An antibody against an arginine-bearing helix of an antitoxin

An arginine stood out on the target, just where a short loop ran into a helix, with a serine on one side and an alanine and a threonine on the other. The protein was an MbcA/ParS/Xre family antitoxin from Pseudomonadaceae, and the binder was an antibody Fv. Every structure and binding effect here came from a prediction model, so each is at best an educated guess and none was measured.

Target sequence: MPESGVAEHLEQVEALAIEVFGSRATALAWLASPNFALDGRTPHSLCTTILGALQVRRLLRSIEYGGVL

Starting antibody: VH: QVQLVQSGAEVKKPGASVKVSCKASGYIFTKSSIHWVRQAPGQGLEYMGWIDRNLPLLNYAQKFQGRVTMTRDTSISTVYMEVRRLRSDDTAVYYCATEKYILDVWGQGTLVTVSS VL: DIVMTQSPSSLSASVGDRVTITCRASQNISKYLHWYQHEPGKAPKLLIYAADKLQGGVTSRFSGSGSGTDFTLTISTLQPEDFATYYCLQDYTTSFTFGGGTKVDIK

This is the structural model for those sequences.
């Protein structure tokens, strides 16, 4: 079972992804896709822990400012 | 303001392919995806899939897997949707629409007629 | 894919009538349900988004309600320009789906 704080962090990750990509379809697809910056893990898979969710948020902020997609 | 302009009507024979274009004019939204929807005569709206304008992400509705290909040319702000192995029941008006959080801006539609 | 079931498939009504259209999702889609108006020869027009939020520029005769699996579109006082086909759309997943549509005809 995920921690209770994980659900709130996942919601924050999803909201940020939508803001960054401007498209719910793109955001959800990105969250479900293996990502090189996450060692081939999916962003969604990391959101089973609070620390993983924070790592995904950092990646999204990096993309927002011209980082790795 | 974004506007979507689609290529003109086409008449095709069964077994052929059709490629419909959808060009964004006015301001270009780098954070949007392009969705395709069709309506056959006397039928409801049928969702076909989407492609992101910038990222290598897309999805095809299950019915169209294997027959539909979506591509883009970002240099001319254009997305393409190709349907292969056309059948008479592919006769429809094909719409593109941009998602900026919700599907809001629609192209004018492209009639594709498939007849012998 | 999430199946969206609309009812009725068609209805006849008079100007001034209150019209109610329903949409049921095959799974919980929260409030990721949107309503469109479609007239032949025109592109679809967004009326209601996120189940109950009125799109800018759309008359307040239109309202939406529901969440989860059951959703309703209401036209409080039907006008001549409201005779069209109405569709619900879910965007809960990356594979969007429309309901089958409800045609509103003049009685």
């Amino acid at each position: 079972m995920p921690e209770s704080g994980v659900a709130e962090h996942l919601e924050q990750v999803e909201a940020l992804a939508i803001e960054v990509f401007g498209s719910r379809a793109t955001a959800l697809a990105w969250l479900a896709s293996p990502n090189f910056a996450l060692d081939g893990r999916t962003p969604h898979s990391l959101c089973t822990t609070i620390l993983g969710a924070l790592q995904v948020r950092r990646l999204l902020r990096s993309i927002e400012y011209g980082g790795v997609l | 303001q974004v506007q979507l302009v689609q290529s003109g009507a086409e008449v095709k024979k069964p077994g052929a392919s059709v490629k419909v274009s959808c060009k964004a004019s006015g301001y270009i939204f780098t954070k949007s995806s392009i969705h395709w929807v069709r309506q056959a005569p006397g039928q409801g709206l049928e969702y076909m899939g989407w492609i992101d304008r910038n990222l290598p992400l897309l999805n095809y509705a299950q019915k169209f897997q294997g027959r539909v290909t979506m591509t883009r040319d970002t240099s001319i702000s254009t997305v393409y949707m190709e349907v292969r192995r056309l059948r008479s029941d592919d006769t429809a008006v094909y719409y593109c629409a941009t998602e900026k959080y919700i599907l809001d801006v629609w192209g004018q539609g492209t009639l594709v007629t498939v007849s012998s | 894919d999430i199946v969206m079931t609309q009812s009725p498939s068609s209805l006849s009504a008079s100007v001034g009538d209150r019209v109610t259209i329903t949409c049921r999702a095959s799974q919980n889609i929260s409030k990721y349900l949107h309503w469109y108006q479609h007239e032949p020869g025109k592109a679809p027009k967004l009326l209601i988004y996120a189940a109950d939020k009125l799109q800018g520029g759309v008359t307040s005769r239109f309202s939406g309600s529901g969440s989860g699996t059951d959703f309703t579109l209401t036209i409080s006082t039907l006008q001549p320009e409201d005779f069209a086909t109405y569709y619900c759309l879910q965007d809960y997943t990356t594979s969007f789906t429309f309901g089958g549509g409800t045609k509103v005809d003049i009685k």

Residues were numbered sequentially along each chain, not by an antibody scheme. Each mutant was built on the best design so far, the baseline, and compared with it.

The first replacement was heavy p.Trp50Ile, in CDR-H2, where the tryptophan lay against target Ala25, Thr26 and Ala29. It was predicted to impair binding severely, and no reliable complex emerged. Small target side chains leave a helix face open to a broad ring, and isoleucine probably covered too little of it.

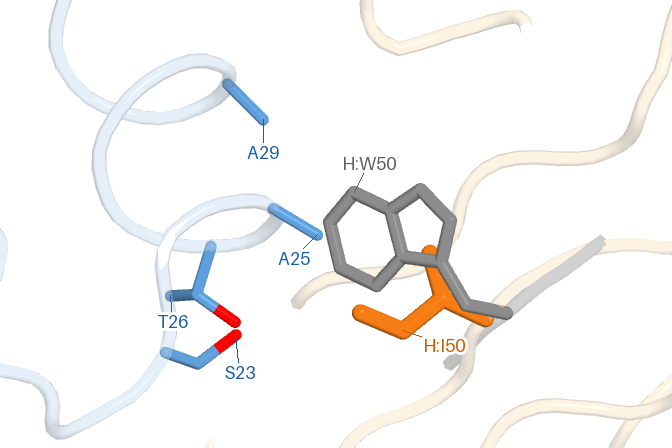
Heavy p.Trp50Ile is overlaid on the baseline pose, with the old side chain gray, the new one orange and target Ser23, Ala25, Thr26 and Ala29 blue. Only one of the repeated predictions is pictured each time, with dashes for its possible hydrogen bonds; the discussion ignores those that don't recur across predictions.

In CDR-H1, heavy p.Ser33Gly removed a side chain that hydrogen-bonded to target Ser23. The mutant underperformed badly in silico and could not be placed with confidence. Losing the hydroxyl may have been the cause, along with the extra backbone freedom of glycine.

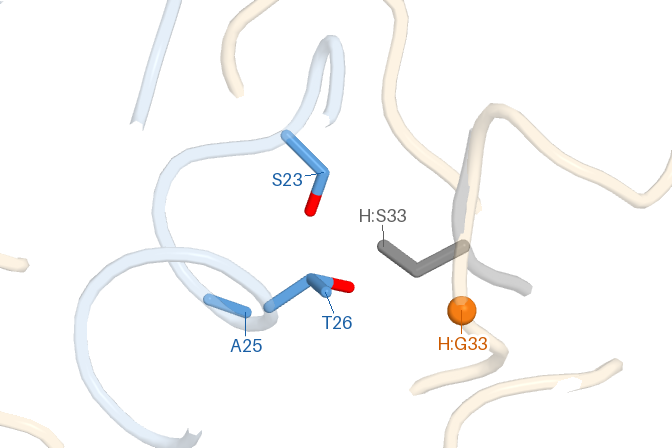
Heavy p.Ser33Gly is shown with target Ser23, Ala25 and Thr26.

Heavy p.Ser33Tyr exchanged the same serine, the partner of target Ser23, for a large aromatic residue. A steep loss of binding was predicted, again without a dependable pose. Tyrosine has a hydroxyl too, but probably held it too far out, on a ring too big for the space.

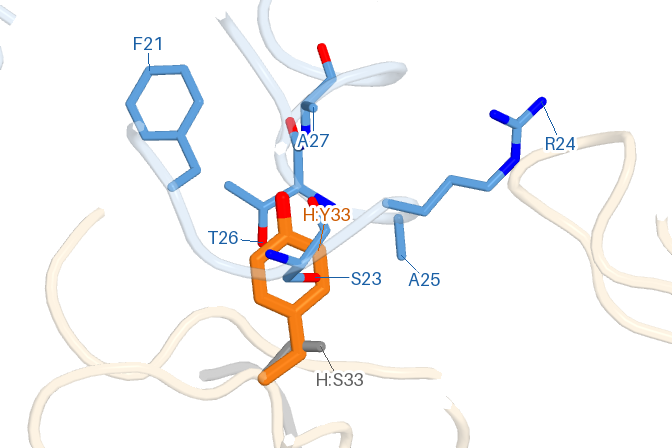
Heavy p.Ser33Tyr is overlaid on the baseline pose beside target Phe21 and Ser23 through Ala27.

With heavy p.Ser33Arg, a long, positive side chain took the place of that bond to target Ser23. This mutant also fell far below the baseline in silico, its position unresolved. Together, the replacements suggested a tight spot suited to a small polar residue.

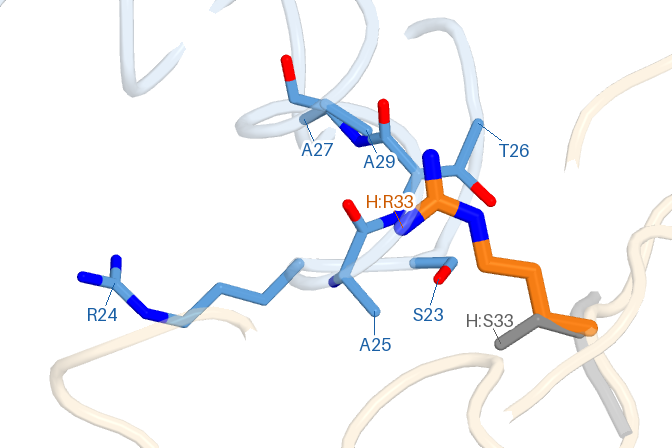
Heavy p.Ser33Arg is overlaid on the baseline pose near target Ser23 through Ala27 and Ala29.

Heavy p.Leu57Met altered a CDR-H2 leucine that rested on target Ala29 and Trp30. It was predicted to improve binding and became the baseline. Methionine kept the same partners, and its flexible chain may have fitted them better. CDR-H3 contacts shifted as well: heavy Lys100 now touched target Ile18, formed a salt bridge with Glu19 and bonded backbone to backbone with Arg24. Heavy Tyr101 let go of target Gly22, and light Tyr32 lost its hydrogen bond to Arg24, so the gain may not have been purely local.

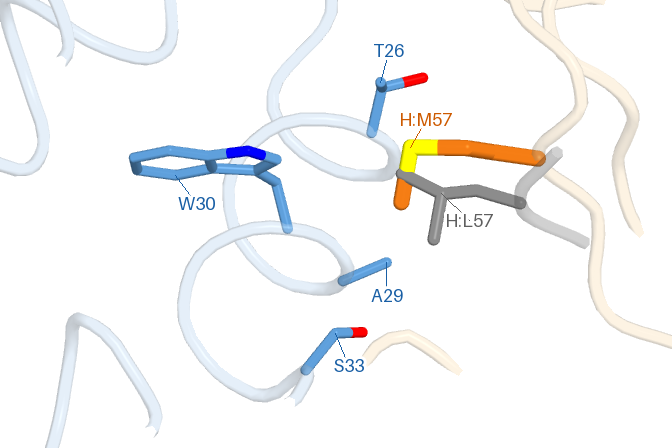
Heavy p.Leu57Met is shown with target Thr26, Ala29, Trp30 and Ser33.

Next came heavy p.Ser33Ala + heavy p.Tyr101Gly + light p.Asp91Ser. The serine had bonded to target Ser23, the tyrosine had touched Ile18 and bonded to Glu19, and the aspartate had held Arg24 by a salt bridge and a backbone hydrogen bond. The combination underperformed in silico. Heavy Ala33 only grazed target Ser23 and Thr26, heavy Gly101 only grazed Arg24, and light Ser91 kept just the backbone bond. Heavy Lys100 lost its new contacts, which light-chain gains at target Arg24 and Ala29 apparently did not offset. No single replacement could be blamed.

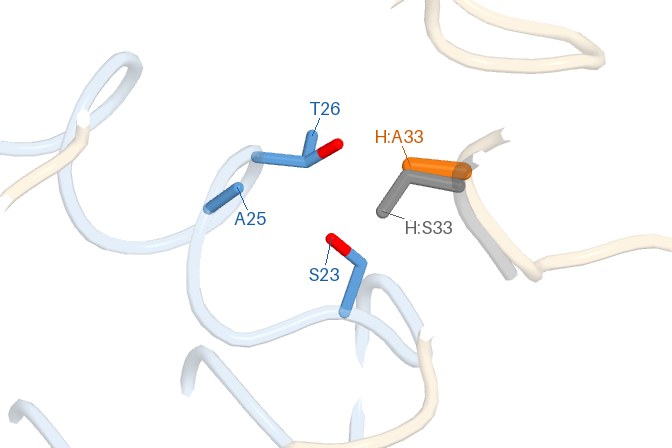
Heavy p.Ser33Ala is shown with target Ser23, Ala25 and Thr26.

Heavy p.Ser32Val changed a CDR-H1 residue that just brushed target Phe21, Gly22 and Ser23. The model predicted that it would impair binding. Valine still brushed Gly22 and Ser23, and heavy Ser33 gained a bond to target Thr26, but heavy Lys31 came away from Phe21. The branched side chain may have nudged the loop out of place.

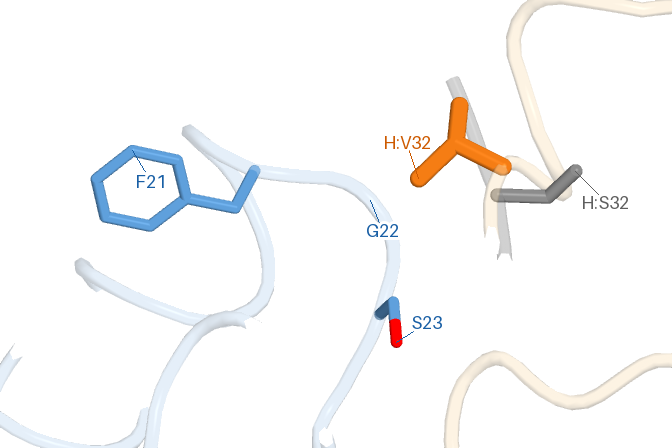
Heavy p.Ser32Val is shown with target Phe21, Gly22 and Ser23.

In heavy p.Asp52Ile, the outgoing CDR-H2 aspartate both touched and hydrogen-bonded to target Thr26. Predicted binding was greatly impaired, and no convincing pose remained. Isoleucine cannot accept a hydrogen bond with its side chain, which plausibly left the threonine hydroxyl unpaired.

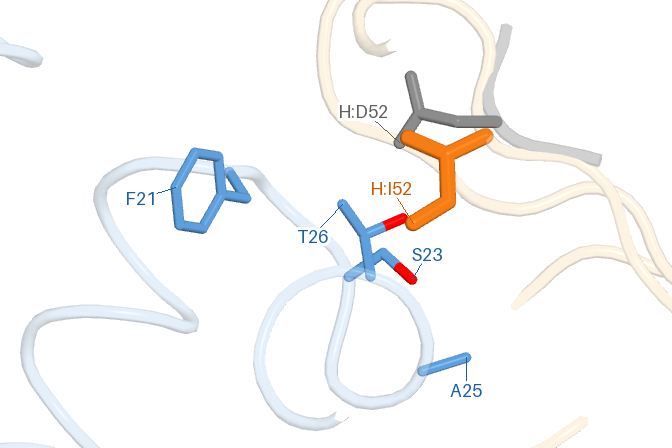
Heavy p.Asp52Ile is overlaid on the baseline pose beside target Phe21, Ser23, Ala25 and Thr26.

The following mutant was heavy p.Ser33Gly + heavy p.Lys100Arg + light p.Tyr32Ile. The serine had engaged target Ser23, the lysine Ile18, Glu19 and Arg24, and the tyrosine had leaned on Arg24. It underperformed by a wide margin in silico, with no trustworthy complex. The glycine had done as much alone, so little could be learned about its companions.

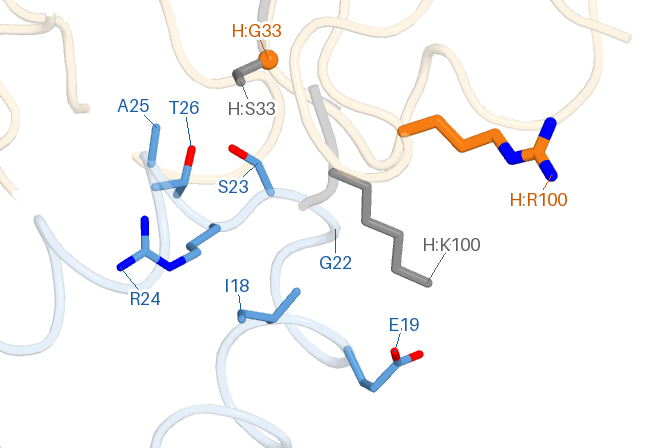
Heavy p.Lys100Arg + heavy p.Ser33Gly is overlaid on the baseline pose near target Ile18, Glu19 and Gly22 through Thr26.

Heavy p.Asp52His + heavy p.Glu99Leu + light p.Thr94Leu involved the aspartate bonded to target Thr26, a glutamate bonded to Ser23 and the backbone of Arg24 and Ala25, and a threonine against Ala25 and Leu28. These were predicted to impair binding drastically, leaving the pose uncertain. A carboxylate suits the exposed backbone NH groups at the start of a helix, making the glutamate's loss a likely suspect, though it was not tested alone.

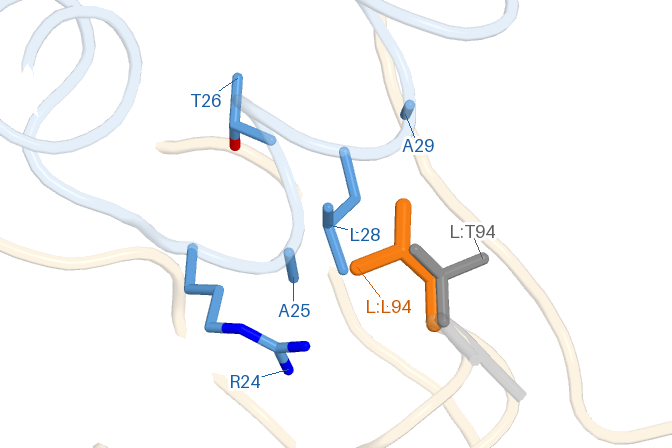
Light p.Thr94Leu is overlaid on the baseline pose beside target Arg24, Ala25, Thr26, Leu28 and Ala29.

In heavy p.Met57Phe + heavy p.Ile102Ala + heavy p.Leu103Ile, the methionine had contacted target Ala29 and Trp30, while neither CDR-H3 residue had a lasting target contact. The mutant outperformed the baseline in silico, and all three replacements were carried forward. Phenylalanine kept both partners and added target Thr26, whereas heavy Ala102 and Ile103 still made no steady contact. Wider coverage by the ring was a plausible reason, but an indirect effect through CDR-H3 could not be excluded.

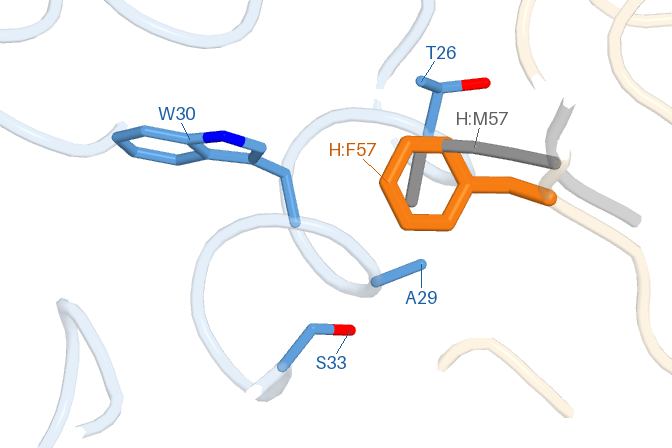
Heavy p.Met57Phe is shown with target Thr26, Ala29, Trp30 and Ser33.

Another combination was heavy p.Ser32Leu + heavy p.Ser33Arg + light p.Tyr32Gln. In this baseline the serines bonded to the backbone of target Phe21 and to Ser23, respectively, and the tyrosine lay along Arg24. Binding was predicted to suffer heavily, and the model found no secure placement. The arginine, already poorly tolerated alone, could have accounted for this.

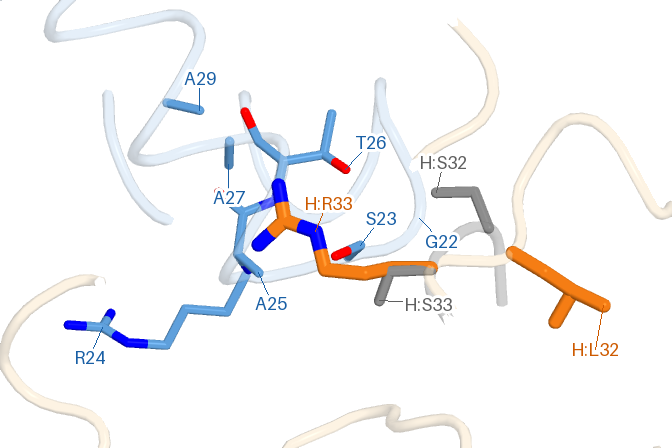
Heavy p.Ser33Arg + heavy p.Ser32Leu is overlaid on the baseline pose near target Gly22 through Ala27 and Ala29.

Heavy p.His35Arg replaced a CDR-H1 histidine that only skimmed target Ala25. In silico, it underperformed sharply. Arginine skimmed the same alanine, but packing was lost between heavy Glu99 and target Arg24, heavy Lys100 and Ile18, and light Thr94 and Ala25. The long, charged side chain probably disturbed its neighbours on the floor of the binding site.

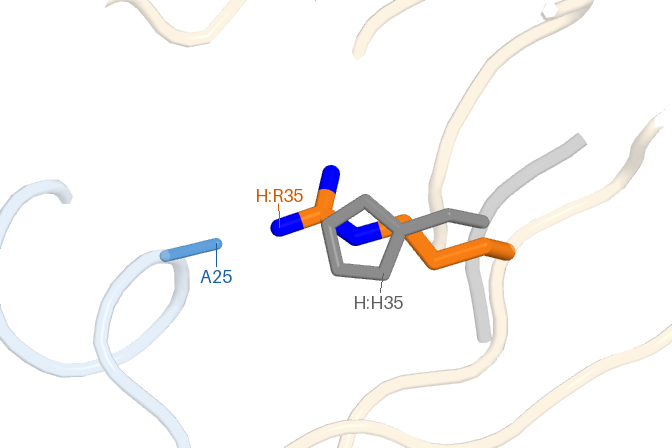
Heavy p.His35Arg is shown with target Ala25.

In CDR-L3, light p.Asp91Asn neutralised a residue whose listed grip on target Arg24 was now only a hydrogen bond from its own backbone. The replacement was predicted to improve binding and joined the baseline. Asparagine kept that bond, and the contacts offered no explanation for the gain.

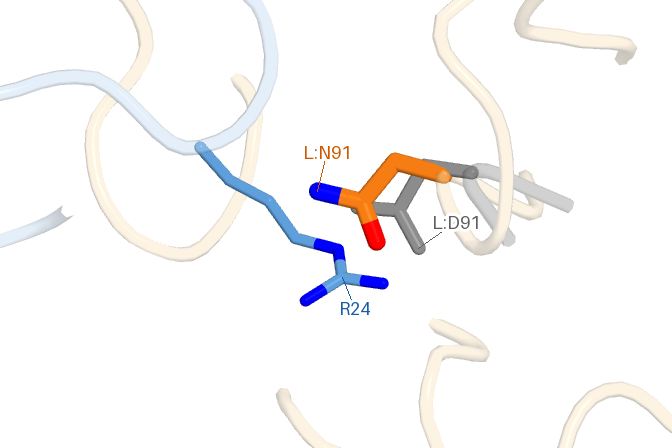
Light p.Asp91Asn is shown with target Arg24.

Heavy p.Asp52Asn + light p.Tyr32Phe + light p.Tyr92Asp changed the partner of target Thr26 and two partners of Arg24. Light Tyr32 had touched and hydrogen-bonded to the arginine, and light Tyr92 had bonded to it through the backbone. The mutant roughly matched the baseline in silico and was not kept. Heavy Asn52 retained the bond to Thr26 but not the packing, light Phe32 kept only its packing, and light Asp92 added a salt bridge to Arg24 alongside the backbone bond. Heavy Ser33 also reached target Thr26, and light Thr94 traded Ala25 for Ala29. Gains and losses may have cancelled.

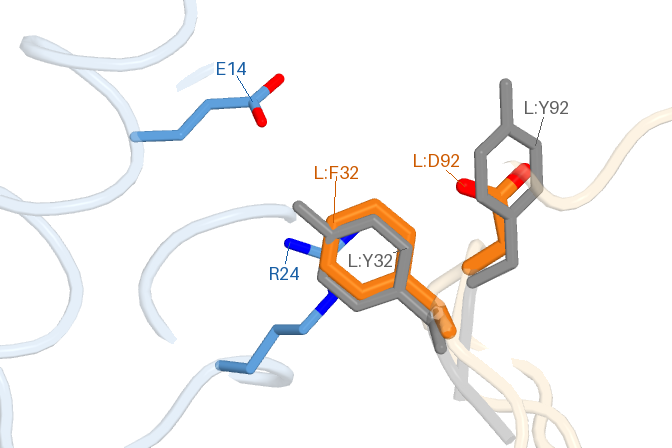
Light p.Tyr92Asp + light p.Tyr32Phe is shown with target Glu14 and Arg24.

The best design overall carried heavy p.Leu57Phe + heavy p.Ile102Ala + heavy p.Leu103Ile + light p.Asp91Asn. It far outperformed the starting antibody in silico, with a confidently modelled interface.

Final antibody: VH: QVQLVQSGAEVKKPGASVKVSCKASGYIFTKSSIHWVRQAPGQGLEYMGWIDRNLPFLNYAQKFQGRVTMTRDTSISTVYMEVRRLRSDDTAVYYCATEKYAIDVWGQGTLVTVSS VL: DIVMTQSPSSLSASVGDRVTITCRASQNISKYLHWYQHEPGKAPKLLIYAADKLQGGVTSRFSGSGSGTDFTLTISTLQPEDFATYYCLQNYTTSFTFGGGTKVDIK

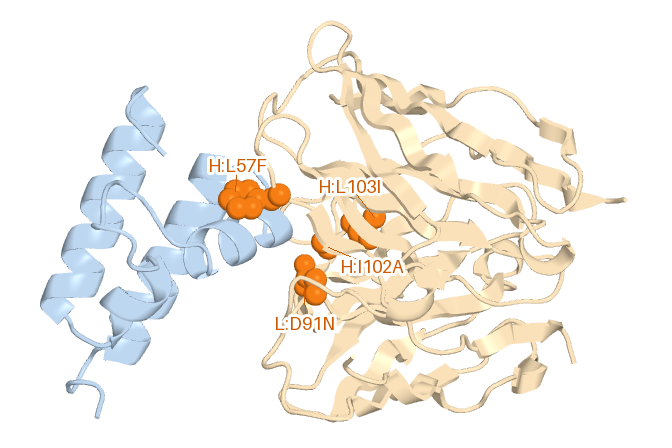
The whole final complex is shown with the target pale blue, the binder pale orange and the side chains that differ from the start as orange spheres.

The predictions favored short polar side chains at the entrance to the target helix: serine at heavy 33 for target Ser23, and aspartate, or possibly asparagine, at heavy 52 for Thr26. Heavy Glu99 capped the helix in the best model, while heavy Lys100 and Tyr101 engaged target Ile18 and Glu19, though none of these was tested alone. The helix face from target Ala25 to Trp30 favored broad hydrophobic cover, with tryptophan at heavy 50 and methionine or, apparently better, phenylalanine at heavy 57. Target Arg24 was held by light Tyr32 and the backbone of light 91 and 92, and asparagine was preferred to aspartate at light 91. The changes to avoid, by these predictions, were a smaller residue at heavy 50, glycine or bulk at heavy 33, a hydrophobic residue at heavy 32 or 52, and arginine at heavy 35.